The surface this nanobody covered was a largely helical patch on a transmembrane protein from Hyphomicrobiales. Leucine, proline and tyrosine side chains formed a hydrophobic stretch beside two acidic residues, and several arginines lay around it.

The target sequence was: MQAQEVLDFWFVEHGPEDWYSGDPEFDARCAARLSDLYERAIRCELWSWRETPKGRLAEIILLDQLSRQFNRGSAKAFASDTMALALAQEIVARGLDAELSVHEKLFAYMPYQHSESLLVQEESLRLFRALGDDQYLPYALEHHDIIARFGRFPLRNAALDRTSTPEELAYVKEREGKAY

The starting nanobody was: EVQLVESGGGVVQPGGSLRLSCAASGFDNTTFMKYWYRQAAGIERELIASIGFVKAELYVDSVKGRFTISRDNSENTMYLQMNSLRAEDTGLYYCAKWDATWTIPYQENANESYVWGQGTLVTVSS

The two are predicted to dock like this:
């Protein structure tokens, strides 16, 4: 029931025009509807949702997408990434992604794209190449290229209190105003 | 200001070869992912190949094994070698630089983030 509420909000009530918008009003609507569920997700209280592929997807959206929307500039934006990735890996390993639409797969696979592991980024490329909509492949390619180059996302360094190398500083200055 | 200029298009018979060039200015060619797209008449642009900093190359299935992307950083130029050309390869070929601005936690609209060249026409006809 509550898992479907997340899916209806994300895929039926909203769409690409909202997801990519950067609109503070979209962020406010996410907080009003989903902040309580987000808090439960980061405490790992939603394990009953893992009984279905779409329930797992709903949990991933909370952990991967809303963590970033609610925790701008903070290490907390990334704190649930490994949990979201583990859930995504289970969807893929069990073939449960076959039941998902293109946009549902996009968000089910996003934890792979957000990983600072090159091995995981290589799997991300495989998944996004097979997605069935090539407009999203450049995102996967960009993330993979960054990890292959630096071993991590340099744009996260400030939020994670990580000291940048000189090469990373040059990259960050070139990318000023961007985030990964 | 970043500028991309394609060249090397032309008319070629089926089975023939062409080499396209994309000259970049305003930025270090090695810093950004580069892409080749093509657009047939009445169809949206389609991604066909990409190359990044670590020279990881990706090709869509329709061109895999026939097209090769490469770059020459000393000339700030990217290339697309097209072999075994078919009539369905006819179209405008664009190089693109993707310069998406991503704000955590947002995803960017990929179509708004591209810097495009003017296109070079490839016609495959007998």
């Amino acid at each position: 029931m509550q898992a479907q509420e997340v899916l209806d909000f994300w895929f039926v009530e909203h769409g690409p025009e909202d997801w990519y918008s950067g609109d503070p009003e979209f962020d406010a609507r996410c907080a009003a509807r989903l902040s309580d569920l987000y808090e439960r997700a980061i405490r790992c209280e939603l394990w009953s949702w893992r009984e279905t592929p779409k329930g797992r997807l709903a949990e991933i959206i909370l952990l991967d997408q809303l963590s970033r929307q609610f925790n701008r500039g903070s290490a907390k934006a990334f704190a649930s990434d490994t949990m979201a990735l583990a859930l995504a890996q289970e969807i893929v390993a069990r073939g449960l992604d076959a039941e998902l639409s293109v946009h549902e797969k996009l968000f089910a696979y996003m934890p792979y794209q957000h990983s600072e592991s090159l091995l995981v980024q290589e799997e991300s490329l495989r998944l996004f190449r097979a997605l069935g909509d090539d407009q999203y492949l450049p995102y996967a390619l960009e993330h993979h290229d960054i990890i292959a180059r630096f071993g991590r996302f340099p744009l996260r360094n400030a939020a994670l209190d990580r000291t940048s190398t000189p090469e990373e500083l040059a990259y960050v200055k070139e990318r000023e105003g961007k985030a990964y | 200001e970043v500028q991309l200029v394609e060249s090397g298009g032309g008319v070629v018979q089926p089975g023939g070869s062409l080499r396209l060039s994309c000259a970049a200015s305003g930025f270090d060619n090695t810093t950004f992912m580069k892409y080749w797209y093509r657009q047939a008449a009445g169809i949206e642009r389609e991604l066909i190949a990409s190359i990044g900093f670590v020279k990881a190359e990706l090709y869509v299935d329709s061109v895999k094994g026939r097209f090769t992307i490469s770059r020459d950083n000393s000339e700030n130029t990217m290339y697309l070698q097209m072999n075994s050309l078919r009539a369905e390869d006819t179209g405008l070929y664009y190089c693109a630089k993707w310069d998406a601005t991503w704000t955590i936690p947002y995803q960017e609209n990929a179509n708004e983030s591209y810097v495009w060249g003017q296109g070079t026409l490839v016609t495959v006809s007998s």

All structures and binding outcomes described here were computational estimates, and none was measured. Residues are numbered sequentially along each chain, not by an antibody scheme.

At the outset, the binder's Met33, Tyr35 and Trp98 covered the target helix running through Pro138, Glu142 and Asp145. CDR2 lay alongside, with Phe53 against target Arg149, while Phe32 in CDR1 rested on target Glu174 and Arg175. The long CDR3 reached across target Tyr139 toward Tyr20. Each step added mutations to the baseline, meaning the best design so far, and was judged against it.

Step 1 changed phenylalanine 32 to tyrosine and glutamate 108 to tyrosine, and was predicted to improve binding. In CDR1, Tyr32 kept the old ring's packing and added a hydrogen bond to target Glu174, a natural partner for a hydroxyl. In CDR3, residue 108 traded its backbone hydrogen bond with target Tyr139 for contact with target Tyr20. The binder shifted and its Asp99 lost a salt bridge to target Arg175. Both tyrosines entered the baseline.

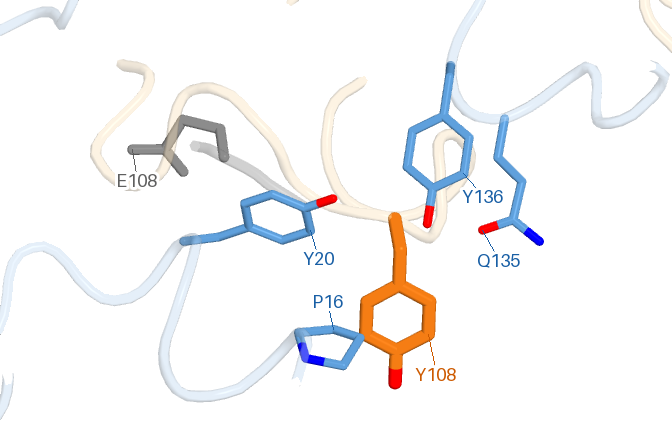
Glutamate 108 to tyrosine near target Tyr20 and Tyr136, with the old binder overlaid on the new pose, the old side chain gray, the new orange and target residues blue. Dashes in these pictures mark polar contacts in a single prediction; the discussion ignores those that don't recur across predictions.

In step 2, phenylalanine 53 to glutamate and threonine 101 to glutamate were predicted to impair binding severely. The binder could no longer be placed reliably. Its Phe53 had lain against target Arg149 and made a backbone hydrogen bond to Asp145, whereas Thr101 in CDR3 had no consistent partner. Replacing a ring with a carboxylate beside an aspartate was a plausible cause.

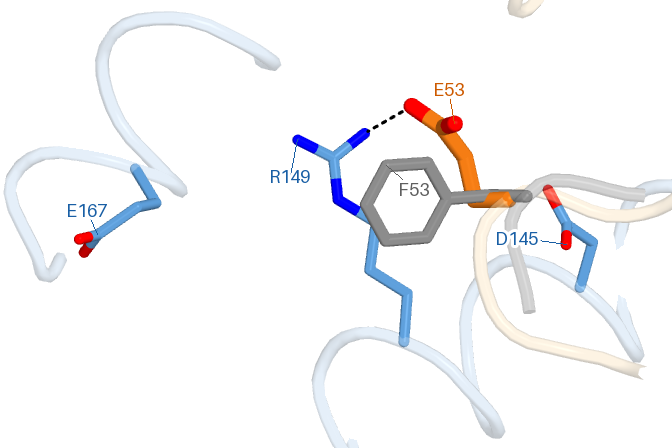
Phenylalanine 53 to glutamate, with target Asp145, Arg149 and Glu167.

Step 3 paired tryptophan 98 to glycine with glutamine 107 to methionine, both in CDR3, and predicted binding was impaired. The indole had covered target Pro138, Tyr139 and Glu142, while glycine only grazed Glu142. In the shifted pose, binder Met107 reached target Tyr20, Tyr136 and Tyr139, but that apparently did not make up for the missing ring.

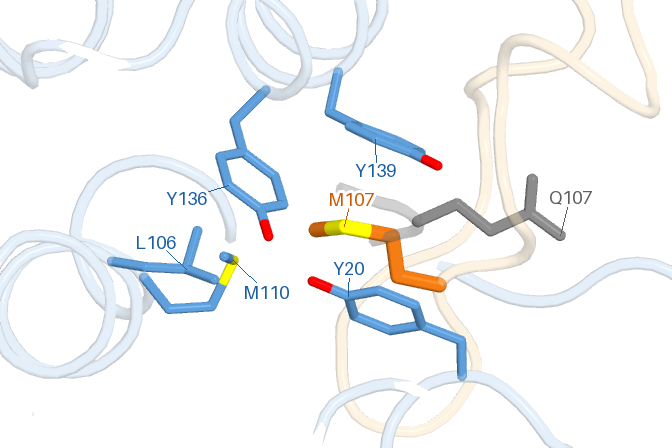
Glutamine 107 to methionine among target Tyr20, Tyr136 and Tyr139, with the old binder overlaid on the new pose.

Glycine 52 to arginine and serine 113 to histidine, in step 4, were predicted to impair binding greatly. No dependable pose emerged. Gly52 in CDR2 had just brushed target Asp145, and Ser113 in CDR3 had no lasting contact. An arginine near an aspartate looks attractive by charge, but there may have been no room for it.

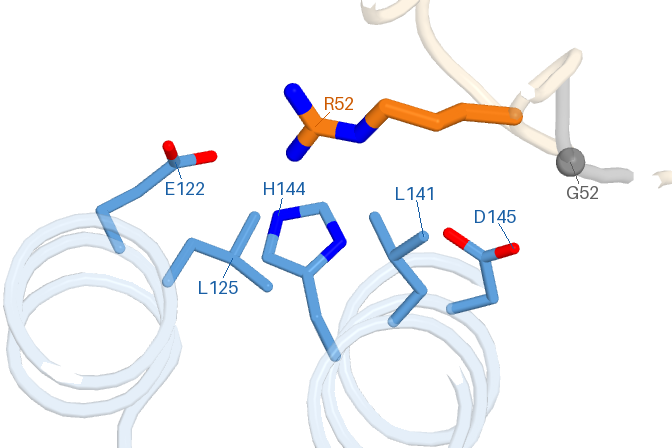
Glycine 52 to arginine, with target Leu141, His144 and Asp145.

Step 5 took methionine 33 to glutamine and glycine 52 to alanine, which sharply impaired predicted binding and left the pose uncertain. Met33 in CDR1 had packed against target Leu141, Glu142 and Asp145. Glutamine has similar length but brings a polar amide to that contact, and alanine adds a methyl close by, so either could have been responsible.

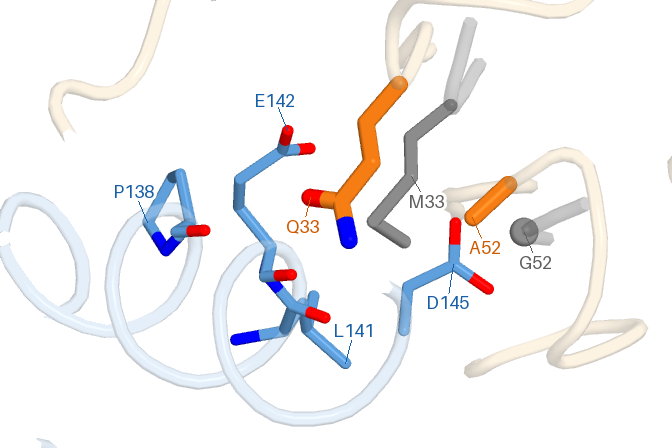
Methionine 33 to glutamine and glycine 52 to alanine, beside target Leu141, Glu142 and Asp145.

With tryptophan 98 to methionine and serine 113 to valine, step 6 was predicted to leave binding about the same. Binder Met98 kept the contacts with target Pro138, Tyr139 and Glu142, suggesting that hydrophobic bulk mattered more than aromaticity, and binder Val113 found no partner. As the pose moved, binder Glu57 gained a hydrogen bond to target His144 and binder Tyr32 lost its bond to target Glu174. The baseline stood.

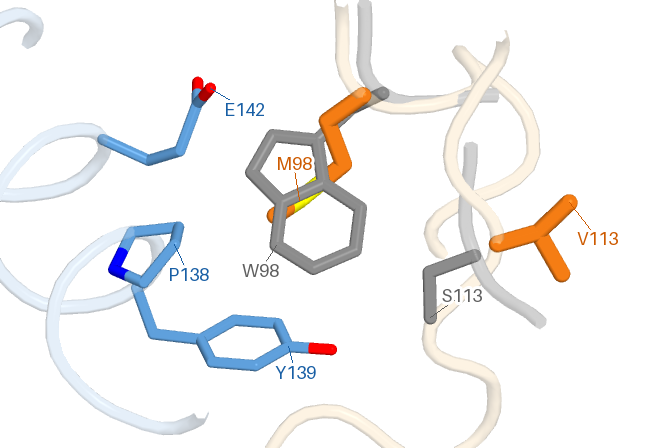
Tryptophan 98 to methionine and serine 113 to valine, with target Pro138, Tyr139 and Glu142.

Step 7, threonine 101 to glutamate with tyrosine 106 to leucine, was predicted to impair binding. In CDR3, residue 101 still lacked a stable contact, while Leu106 settled against target Tyr20 and Tyr136, where tyrosine had only skimmed Tyr20. CDR1 also gained backbone hydrogen bonds to target Arg149 and Arg175. These contacts did not explain the decline.

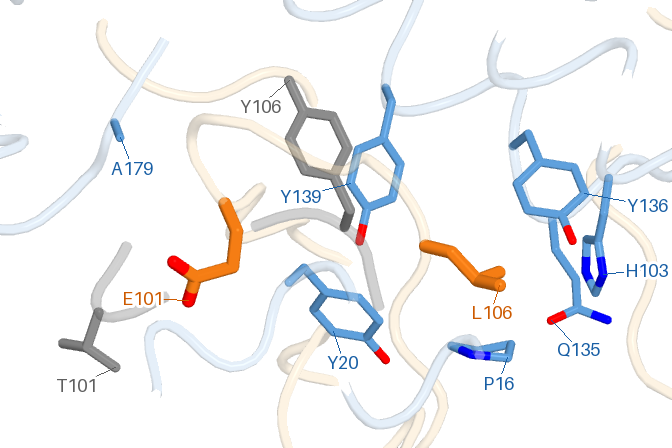
Tyrosine 106 to leucine and threonine 101 to glutamate, with target Tyr20, Tyr136 and Ala179.

In step 8, methionine 33 to glycine and threonine 101 to tryptophan impaired predicted binding heavily. There was no trustworthy pose to inspect. Glycine removed the side chain that had lain on target Leu141 and Asp145, probably leaving a gap, although the bulky tryptophan in CDR3 could also have interfered.

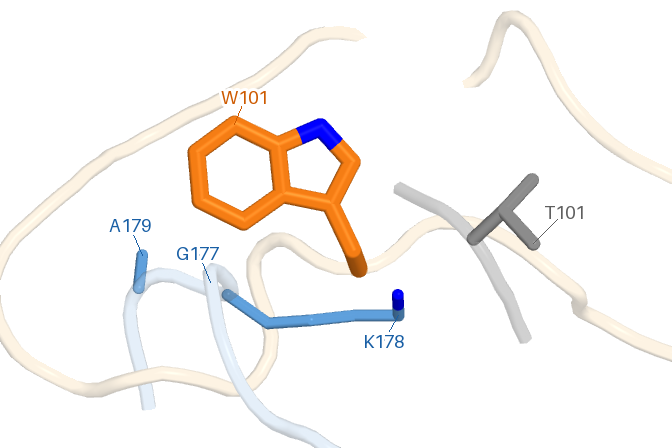
Threonine 101 to tryptophan, superposed on the earlier pose, near target Gly177, Lys178 and Ala179.

Leucine 58 to tyrosine and tryptophan 102 to proline came in step 9 and were predicted to improve binding. In CDR2, Tyr58 kept target Arg129 and Leu141 and also reached Leu137, a surface well suited to a broad ring. In CDR3, residue 102 exchanged glancing contacts with target Glu142 and Arg175 for equally faint ones with Gly177 and Ala179. The shifted pose let binder Glu57 hydrogen-bond to target His144, though close to the like charge of Asp145. Both mutations were kept.

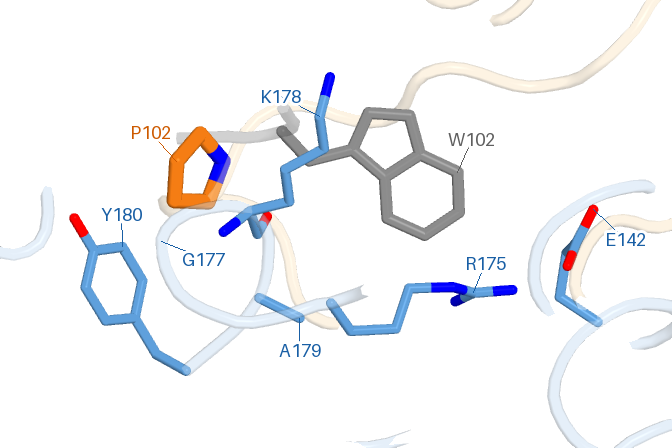
Tryptophan 102 to proline, with target Glu142, Arg175, Gly177 and Ala179.

Step 10 combined glycine 52 to alanine with tyrosine 106 to phenylalanine, and the predicted impairment of binding was large. Binder Ala52 pressed on target Asp145 and the pose moved. Binder Phe106 only brushed target Trp19, Tyr20 and Gln65, whereas the tyrosine had packed against Tyr20. Even a methyl at position 52 may have displaced the binder, though the lost hydroxyl could not be ruled out.

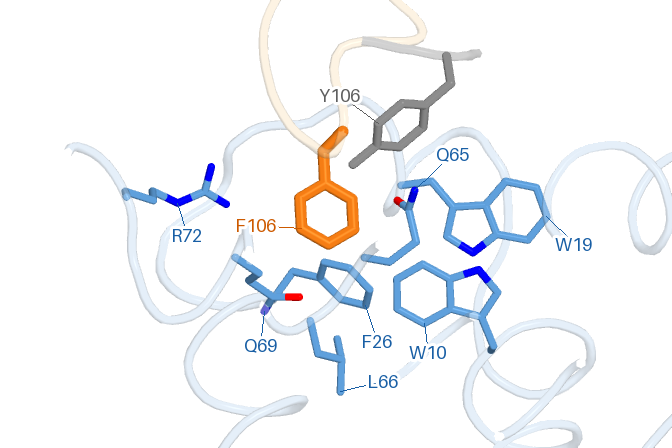
Tyrosine 106 to phenylalanine near target Trp19 and Gln65, with the old binder overlaid on the new pose.

For step 11, methionine 33 to valine and alanine 100 to leucine, the prediction was improved binding. Binder Val33 sat on target Glu142 and Asp145, where methionine had touched Leu141 and Asp145, so a compact hydrophobic group seemed sufficient. Leu100 in CDR3 scarcely reached target Lys178 and Ala179. CDR1 gained contacts in the new pose, through Asp28 on target Glu174 and Thr31 on target Tyr171 and Arg175. This became the baseline.

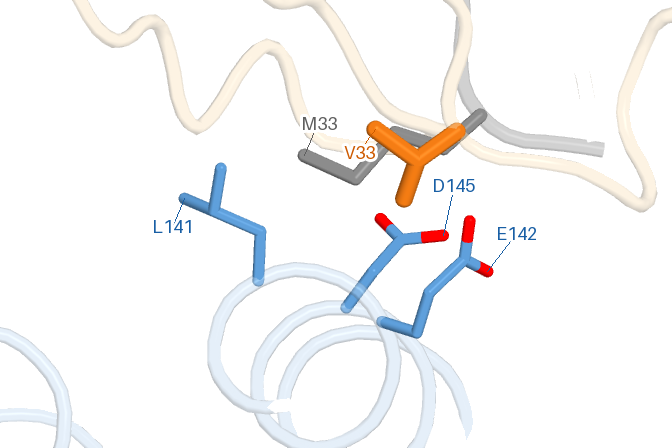
Methionine 33 to valine, with target Leu141, Glu142 and Asp145.

Step 12 changed glycine 52 to leucine and glutamine 107 to tyrosine, and was predicted to impair binding severely. Binder Leu52 lay against target Asp145, and the previously unengaged residue 107 met target Tyr139. Binder Lys34 gained salt bridges to target Glu142 and Asp145, but CDR1 lost packing on target Tyr171, Glu174 and Arg175. Bulk at position 52 may have levered that loop away.

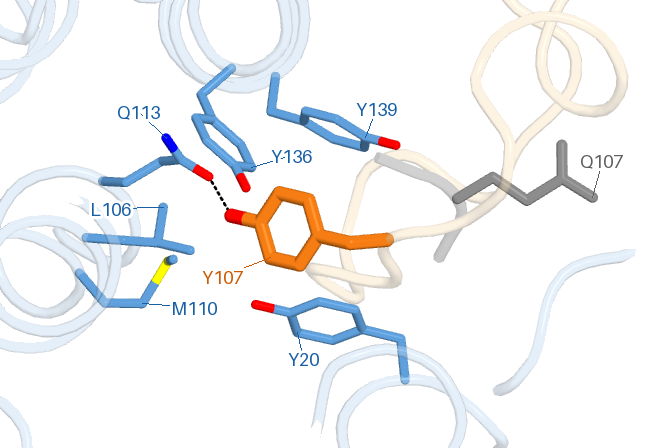
Glutamine 107 to tyrosine, with target Tyr20, Tyr136 and Tyr139.

Valine 33 to glutamine and alanine 56 to histidine, in step 13, greatly impaired predicted binding and gave no convincing pose. Binder Val33 had packed on target Glu142 and Asp145, while Ala56 in CDR2 had no regular partner. As in step 5, burying a polar amide at position 33 was a reasonable suspect, although it was never tested alone.

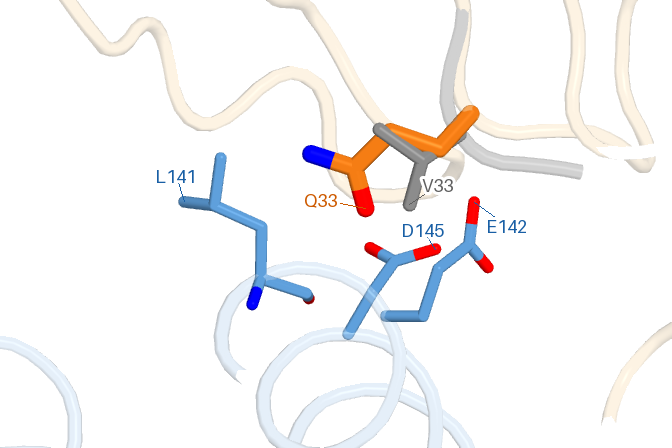
Valine 33 to glutamine, beside target Leu141, Glu142 and Asp145.

Step 14 introduced glutamine 107 to tryptophan and tyrosine 108 to histidine, with essentially no change in predicted binding. Binder Trp107 found a hydrophobic cluster of target Tyr20, Phe107, Met110 and Tyr136. Its neighbour His108 merely grazed target Tyr20 and Tyr139, where tyrosine had rested on Tyr20 and Tyr136. Gain and loss may have cancelled, and neither mutation was kept.

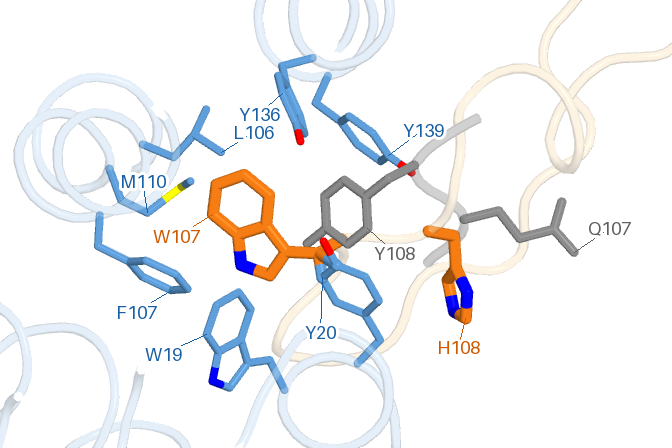
Glutamine 107 to tryptophan and tyrosine 108 to histidine near target Tyr20, Met110 and Tyr136, with the old binder overlaid on the new pose.

In step 15, threonine 31 to asparagine and threonine 103 to aspartate were predicted to improve binding. Asn31 in CDR1 added a hydrogen bond to target Arg149 while keeping the backbone bond to Arg175. In CDR3, Thr103 had hardly touched target Ala179, but the aspartate formed a salt bridge with target Arg156, packed on Phe153 and made a backbone hydrogen bond to His143. Binder Pro102 settled onto target Glu142 and His143, and binder Leu100 gained a backbone bond to target Arg175. The charge pair plausibly anchored the loop, though the two mutations were not separated. Both were carried forward.

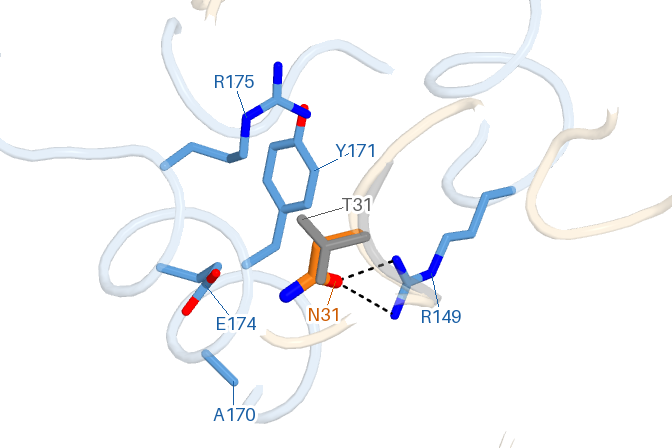
Threonine 31 to asparagine, with target Arg149, Tyr171, Glu174 and Arg175.

Step 16, leucine 100 to isoleucine with proline 102 to valine, left predicted binding about level. Binder Ile100 retained the backbone bond to target Arg175 and added packing on Tyr139 and Glu142. Binder Val102 held target His143 and Ile146 but gave up Glu142. These nonpolar exchanges seemed mostly to redistribute contacts, and the baseline stayed.

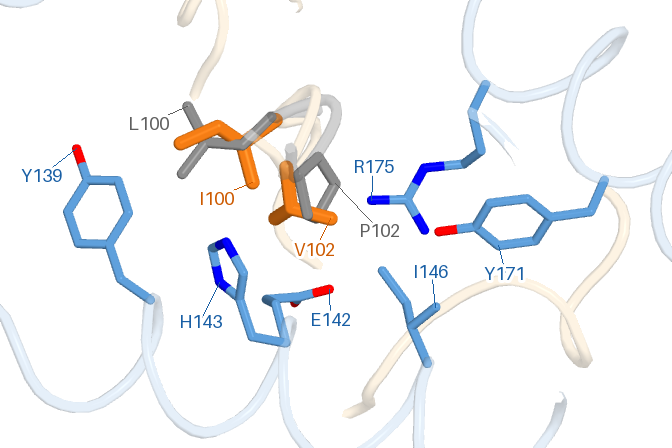
Proline 102 to valine and leucine 100 to isoleucine, with target Tyr139, Glu142, His143 and Ile146.

The best design was therefore the one from step 15, carrying Asn31, Tyr32, Val33, Tyr58, Leu100, Pro102, Asp103 and Tyr108. Its interface was modelled with confidence, and it was predicted to bind far better than the starting nanobody.

Its sequence was: EVQLVESGGGVVQPGGSLRLSCAASGFDNTNYVKYWYRQAAGIERELIASIGFVKAEYYVDSVKGRFTISRDNSENTMYLQMNSLRAEDTGLYYCAKWDLTPDIPYQYNANESYVWGQGTLVTVSS

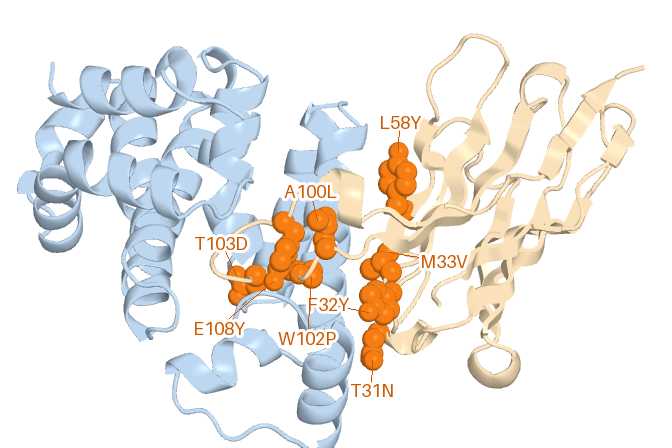
The whole final complex, with the target pale blue, the binder pale orange and side chains that differ from the start as orange spheres.

Because mutations came in pairs, preferences at single positions remained inferences. Over the target helix from Leu137 to Arg149, the predictions favored hydrophobic cover: a nonpolar side chain at binder position 33, aromatic rings at 35, 53 and 58, and tryptophan or methionine at 98. Around that core they favored matched polar groups, with binder Asn31 facing target Arg149, binder Tyr32 facing target Glu174, and binder Asp103 facing target Arg156. Binder positions 100 and 102 tolerated more than one nonpolar residue, while extra packing from 107 never came with a net gain. The changes to avoid, by these predictions, were glutamine or glycine at 33, glycine at 98, glutamate at 53, glutamate or tryptophan at 101 and, most consistently, adding a side chain at binder Gly52, where target Asp145 seemed to leave no room.